# A minibinder for Cas6/Cmx6: a review of the interface

## The starting design

The target was the type I-MYXAN CRISPR-associated protein Cas6/Cmx6 from an unclassified Nostoc. Cas6 proteins typically cut CRISPR precursor RNA into guide RNAs.

Target sequence: MDLIFNLIGETVPLDHGHELFSAIAHFEPELHKLNTVGIHTIVGIPKEGVIQLTKNSRLRIRLPVDQVRLVYPLAGKSLKIGKHTIRLGIPEIYLLEPAERLRSRIVIIQGYQEPGC

The binder was a 69-residue minibinder.

Starting sequence: MRVELFNSNDEFVDSADDFTSVRKDPNHAHVTVYAGDRILFSYVNNGKPGARITARREGDTLTVRITLP

In the predicted complex, the binder's strand 5 ran beside a target strand. S42 and V44 paired backbone to backbone with the target's T41 and I39, while Y43 lay across G38, I39, H40 and R62. Next to this strand, the side chains of N45 and N46 hydrogen-bonded to backbone in the target's L31–N35 stretch, and N46 also rested against F21 and H32. On another flank, M1, F12, D17 and I53 met target residues between E100 and Y112.

Everything here is computed: the structures are predictions, and each verdict comes from a model's score for the interface, not from a laboratory assay. Each mutant was compared with the incumbent, the best design up to that point.

## Strand 5 and the E100–Y112 flank

The first mutant combined D17->H and Y43->L. Binder D17 lay against the target's R105, and Y43 covered G38, I39, H40 and R62. The mutant was predicted to bind far worse, so the starting design remained the incumbent. The model could no longer place either new side chain with confidence. Leucine lacks tyrosine's aromatic ring and hydroxyl, and histidine gives up the negative charge that suited R105; either loss may have contributed.

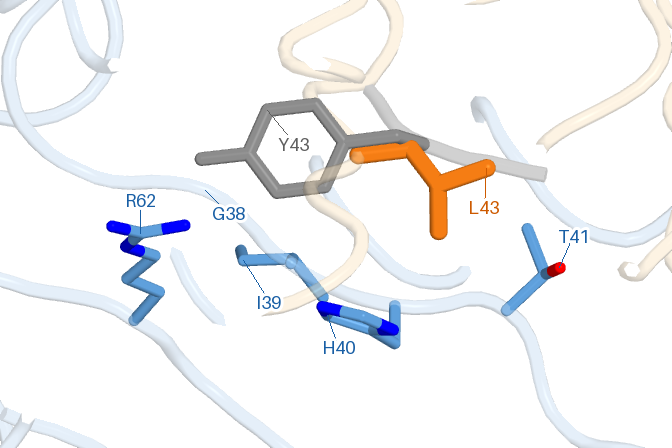
Close-up of Y43->L near target residues G38, I39, H40, T41 and R62, with the old side chain gray, the new one orange and the target blue. Dashes in these pictures mark polar contacts in a single prediction; the text follows the consensus of the predictions, so the two can differ.

The next mutant carried S21->P and N45->S. S21, in strand 3, made only slight contact with the target's G111, whereas the N45 side chain hydrogen-bonded to the backbone of N35. This mutant ranked far lower, and neither substitution was kept. No dependable binding arrangement was predicted. Proline is a poor fit for most strands, so S21->P may have disturbed the fold, though the shorter serine at 45 could also have cost the bond to N35.

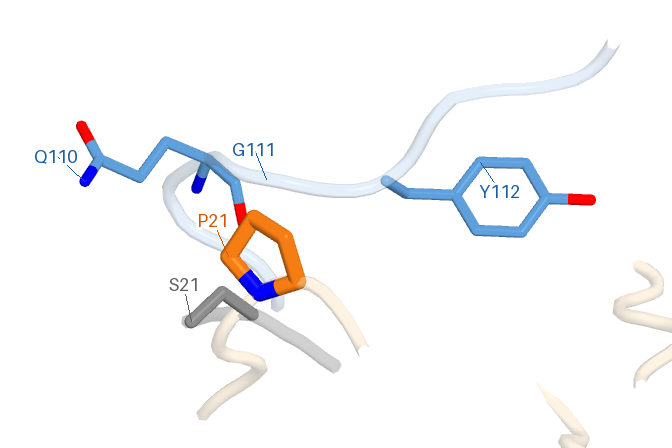
Close-up of S21->P, drawn on the earlier pose, near target residues Q110, G111 and Y112.

F19->L and I53->L were then tried together. F19 skimmed the target's V107, I108 and I109, and I53 sat against Y112. The pair ranked far worse than the incumbent, which stayed in place. The predicted placement became unreliable. Both substitutions exchange one greasy residue for another, and the listed contacts do not explain so large a drop.

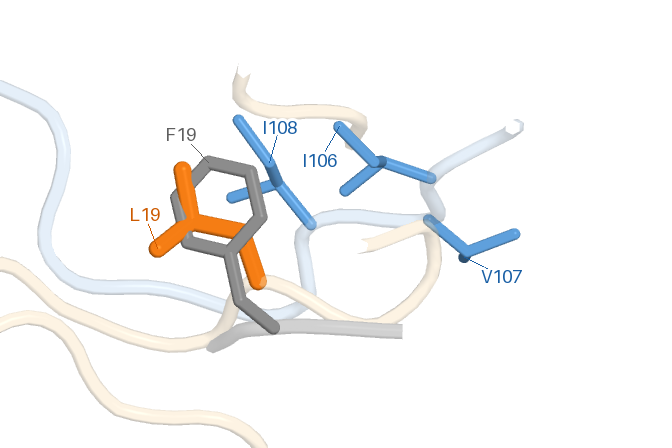
Close-up of F19->L, drawn on the earlier pose, near target residues I106, V107 and I108.

Position 19 changed again in a mutant with D18->F and F19->Y. D18 had light contact with the target's I106 and V107, and F19 with V107, I108 and I109. Far weaker binding was predicted, and the incumbent was unchanged. Once more the model gave no trustworthy position for the new side chains. Since the old residues made so little contact, the cause may lie in the binder's own fold, but the contacts cannot settle that.

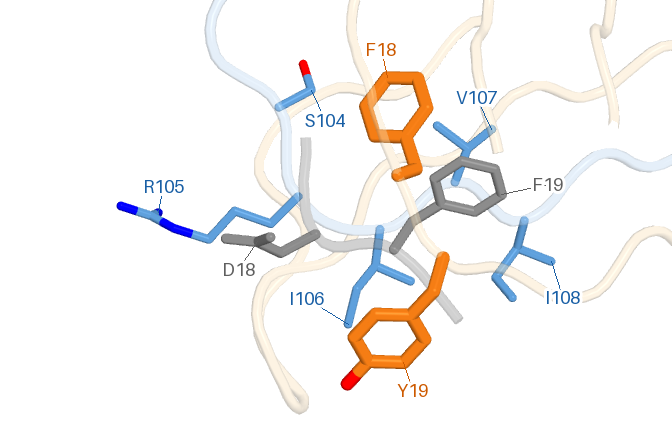
Close-up of D18->F and F19->Y near target residues S104, R105, I106, V107 and I108.

## The F12 and N46 loops

The following mutant joined F12->D to N46->L. F12 lay on the target's E100 and R101, and its backbone hydrogen-bonded to R62. N46 rested against F21 and H32, while its side chain hydrogen-bonded to the backbone of L31, H32 and L34. The result ranked far lower and was dropped. The binding pose was lost from the prediction. Leucine cannot make the hydrogen bonds of the asparagine side chain, a plausible cost, though aspartate near E100 may have hurt as well.

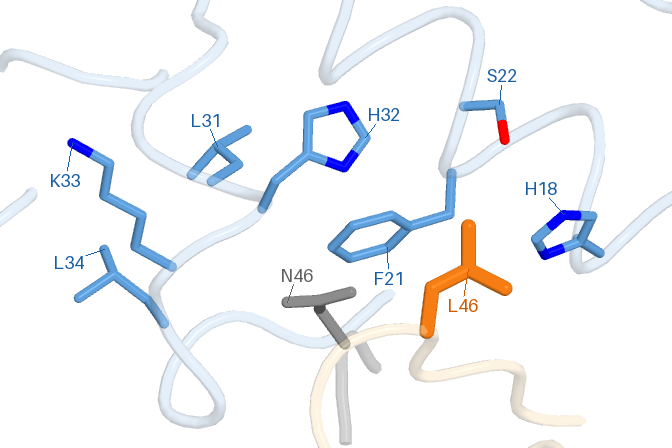
Close-up of N46->L, drawn on the earlier pose, near target residues F21, L31, H32 and L34.

The same two positions then received F12->S and N46->Q, replacing the same contacts with E100, R101 and R62 and with the F21–L34 region. This mutant also was predicted to bind far worse, leaving the incumbent as it was. The model again failed to settle on a placement. Glutamine keeps the amide but is longer, and serine gives up phenylalanine's bulk; the pair does not reveal which mattered more.

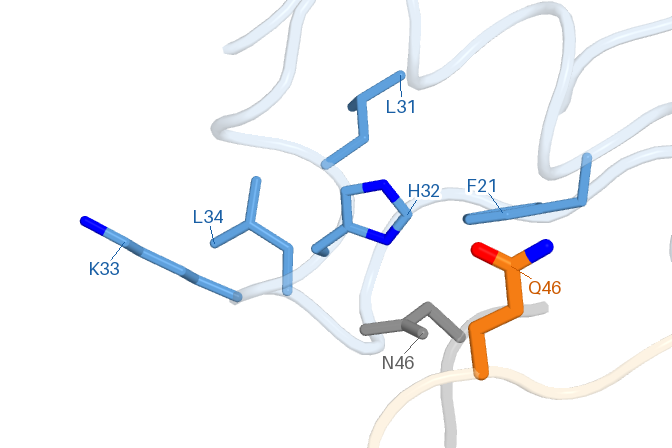
Close-up of N46->Q, drawn on the earlier pose, near target residues F21, L31, H32, K33 and L34.

## Strand 5 beside T41 and I39

S42->G was tested alone. S42 sat against the target's T41 and paired with it through the backbone. The mutant ranked better and became the incumbent. G42 kept the backbone pairing with T41, the pose shifted, and the binder's E11 gained a salt bridge with R62. With no side chain, glycine may have let the strands sit more comfortably, and the new salt bridge may have helped.

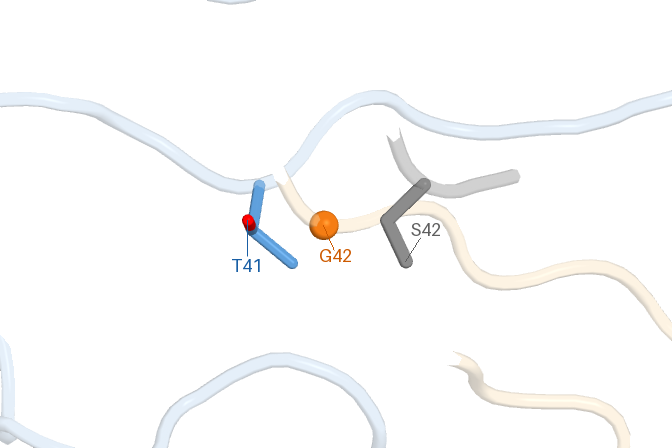
Close-up of S42->G near target residue T41.

On that background came F12->L and V44->I. F12 now had only its backbone hydrogen bond to R62 listed, while V44 lay against the target's G17 and I39 and paired with I39 through the backbone. This mutant was predicted to bind better, and both substitutions were carried forward. L12 kept its bond to R62, and I44 kept its pairing while reaching H18 as well. The salt bridge between E11 and R62 disappeared. Isoleucine's extra bulk probably filled the greasy patch more fully, although the contribution of L12 was not isolated.

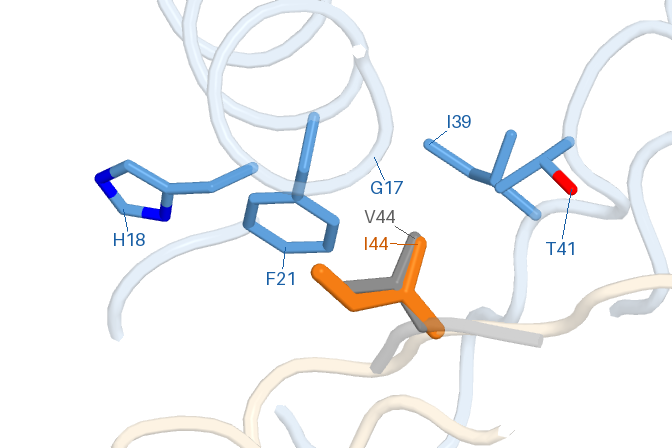
Close-up of V44->I near target residues G17, H18, F21, I39 and T41.

Next, G42->A was paired with N45->Y. G42 held two backbone hydrogen bonds with T41, and N45 made faint contact with F21, N35, V37 and G38. The mutant ranked far lower, so G42 and N45 stayed. Confidence in the pose collapsed. Tyrosine is much bulkier than asparagine and may not have fitted, but even alanine's small methyl group could have mattered beside T41.

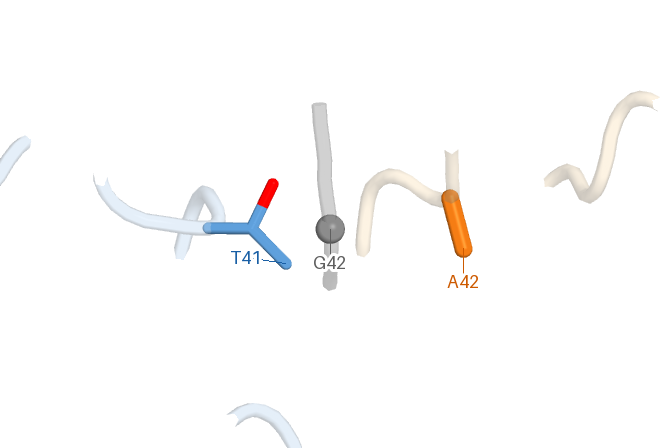
Close-up of G42->A near target residue T41.

## Strand 4 and the centre of strand 5

H30->E and Y43->Q came next. H30, in strand 4, rested on the target's T41, and Y43 still spanned G38, I39, H40 and R62. The mutant ranked far better and became the incumbent. Q43 remained over G38, I39 and H40 and added a hydrogen bond to H40. The pose shifted: E11 regained its salt bridge with R62, and D37 and R38 came to rest on P46, while N46 lost its contact with F21 and its side-chain bonds to L31 and H32. The bond to H40 is a likely part of the gain. E30 ended near D15, a like charge, so its role is unexplained.

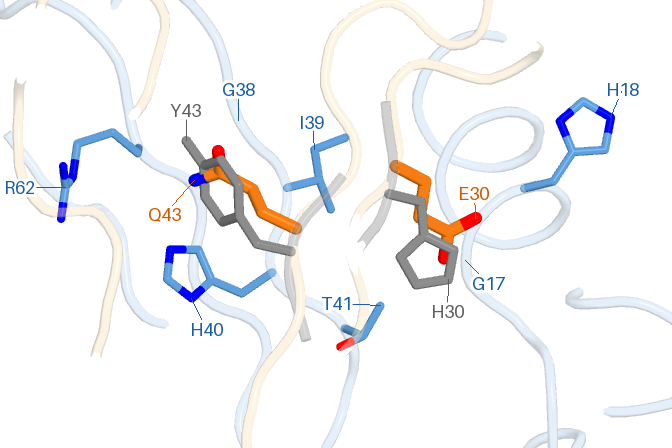
Close-up of H30->E and Y43->Q near target residues G17, H18, G38, I39, H40, T41 and R62.

I39->L and L68->M followed. The binder's I39 had only light contact with target residues including H16, T41, V43 and I51, and L68 lay against N35. Far weaker binding was predicted, and the incumbent held. L39 still touched most of the same residues and M68 still met N35, but the pose moved and D37 left P46. That lost contact seems too small to account for the whole fall.

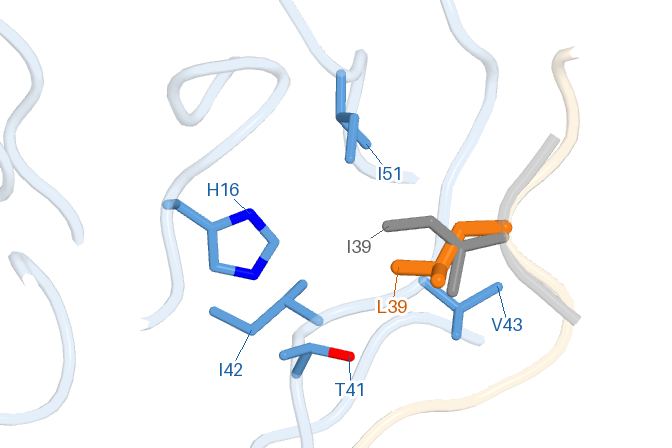
Close-up of I39->L near target residues H16, T41, I42, V43 and I51, with the old binder laid onto the new pose.

## The loops near H32 and N35, with positions 44 and 23

One mutant combined N46->L with K48->S. By now N46 made a backbone hydrogen bond to H32, and the K48 side chain hydrogen-bonded to the backbone of that same residue. It ranked far worse, and neither substitution was kept. The model found no reliable arrangement. Serine is much shorter than lysine and probably could not replace its reach to H32, though the share due to leucine is unknown.

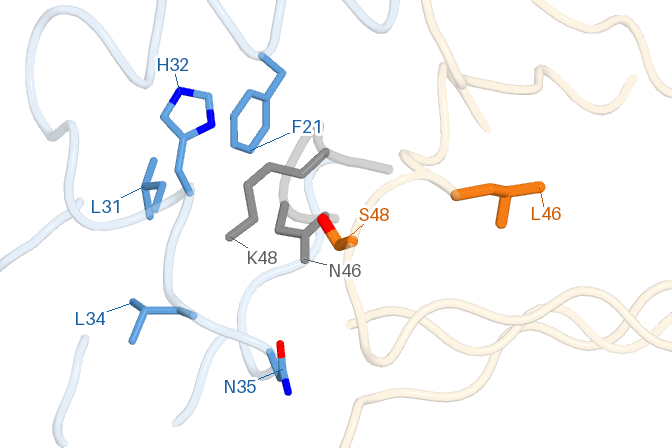
Close-up of N46->L and K48->S, drawn on the earlier pose, near target residues F21, L31, H32, L34 and N35.

L12->H was then joined with I44->K. L12 offered its backbone to R62, while I44 sat against G17, F21 and I39 and paired with I39. The mutant was predicted to bind far worse, and the incumbent stayed. Its placement was no longer credible. A charged lysine is a poor match for the greasy surface of F21 and I39, the likelier fault, but histidine at 12 cannot be cleared.

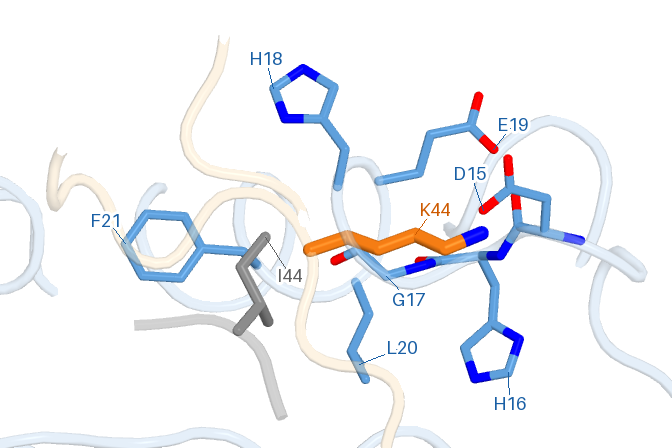
Close-up of I44->K, drawn on the earlier pose, near target residues D15, G17, H18 and F21.

Another mutant held R23->M and L68->V. R23 formed a salt bridge with the target's D15, and L68 lay against N35. It ranked far lower and was set aside. The predicted complex lost its definition. Methionine has no charge with which to answer D15, which probably hurt, while valine's smaller size may have weakened the contact with N35.

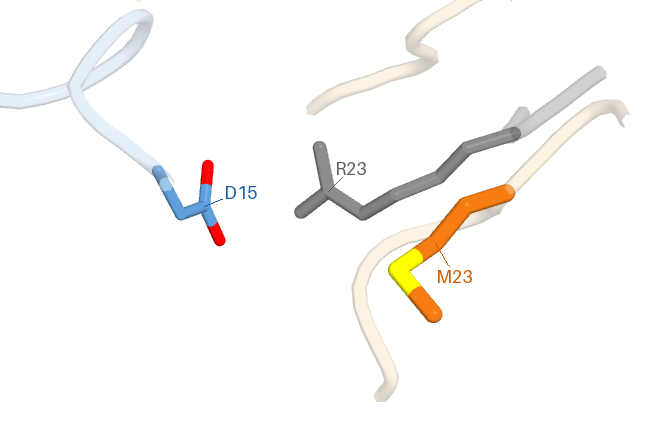
Close-up of R23->M, drawn on the earlier pose, near target residue D15.

N9->Q and N46->R were next. N9 had no lasting contact with the target, and N46 kept its backbone bond to H32. This pair ranked better and became the incumbent. The Q9 side chain hydrogen-bonded to the backbone of N35, while R46 only grazed F21, L31, H32 and L34. Hydrogen bonds from N45 to V37, K48 to H32 and P69 to N35 were lost. Glutamine's longer side chain plausibly explains the new bond, but the contacts alone do not show why the total improved.

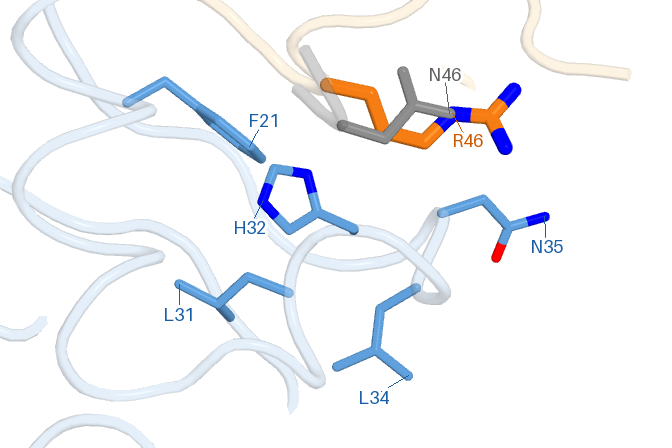
Close-up of N46->R near target residues F21, L31, H32, L34 and N35.

## The P46 corner and position 43

D37->E and Q43->F were tried together. D37 rested on the target's P46, and Q43 covered G38, I39 and H40 with a hydrogen bond to H40. The mutant ranked worse, though not drastically, and the incumbent remained. F43 lay over G38, I39, H40 and R62 but lost the bond to H40, while E37 had no lasting contact. R38 also left P46, and N45 regained its bond to V37. Phenylalanine offers surface but no hydrogen bond, a likely part of the cost.

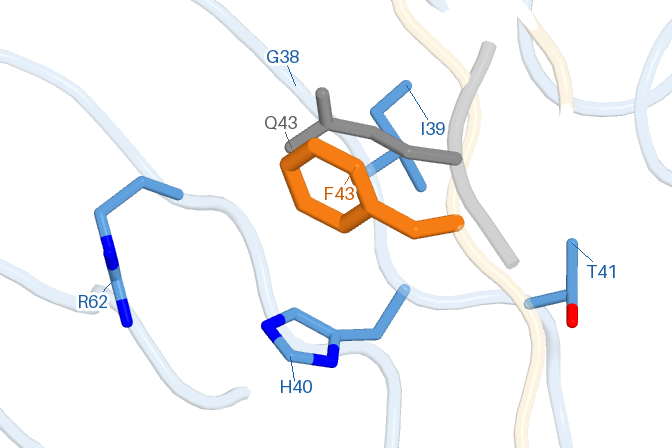
Close-up of Q43->F near target residues G38, I39, H40, T41 and R62.

F41->M and Q43->D were also combined. F41 had no steady contact with the target, and Q43 made the contacts just described. Far weaker binding was predicted, and neither substitution was adopted. The model could not hold the complex together. Aspartate is shorter than glutamine and charged, so it may not have replaced the contact with H40; the effect of F41->M remains unseparated.

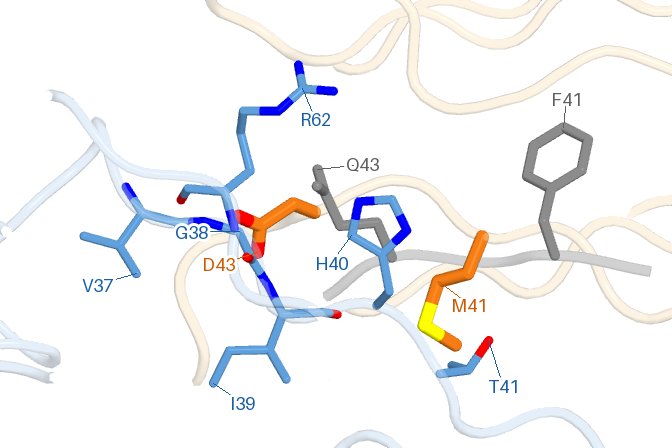
Close-up of F41->M and Q43->D, drawn on the earlier pose, near target residues V37, G38, I39, H40, T41 and R62.

## The best design

The best design overall was the mutant that introduced Q9 and R46. It also carried L12, E30, G42, Q43 and I44, and it ranked far better than the starting design.

Final sequence: MRVELFNSQDELVDSADDFTSVRKDPNHAEVTVYAGDRILFGQINRGKPGARITARREGDTLTVRITLP

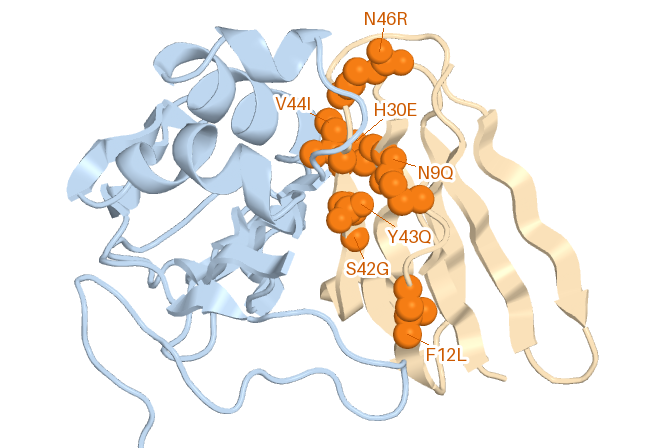
The whole final complex, with the target pale blue, the binder pale orange and the side chains that differ from the start shown as orange spheres.

## What this target wants from a binder

The predictions favor a strand laid along the target's G38–T41 edge. Position 42 is best left as glycine: it improved on serine when tested alone, and alanine failed, though alongside N45->Y. Position 43 favors a polar, uncharged side chain that can cover G38 and I39 and hydrogen-bond to H40. Glutamine served best, while leucine, phenylalanine and aspartate all fell short in paired mutants. Position 44 favors a branched, greasy residue against G17, H18, F21 and I39, and lysine there looks unwise.

Around this strand, charge should answer charge: R23 faces D15, and E11 faces R62. At position 12, leucine was accepted, whereas aspartate, serine and histidine appeared only in failed pairs. Q9 is worth keeping for its bond to N35, as is L68, since both methionine and valine there accompanied large losses.

Position 46 calls for more caution. Leucine failed twice and glutamine once, yet arginine was accepted beside Q9, despite its slight contact. E30 is similarly uncertain, because it came with Q43 and sits near D15. Buried charge on the greasy patch, lost partners for D15 and H40, and bulk beside T41 are the main things to avoid.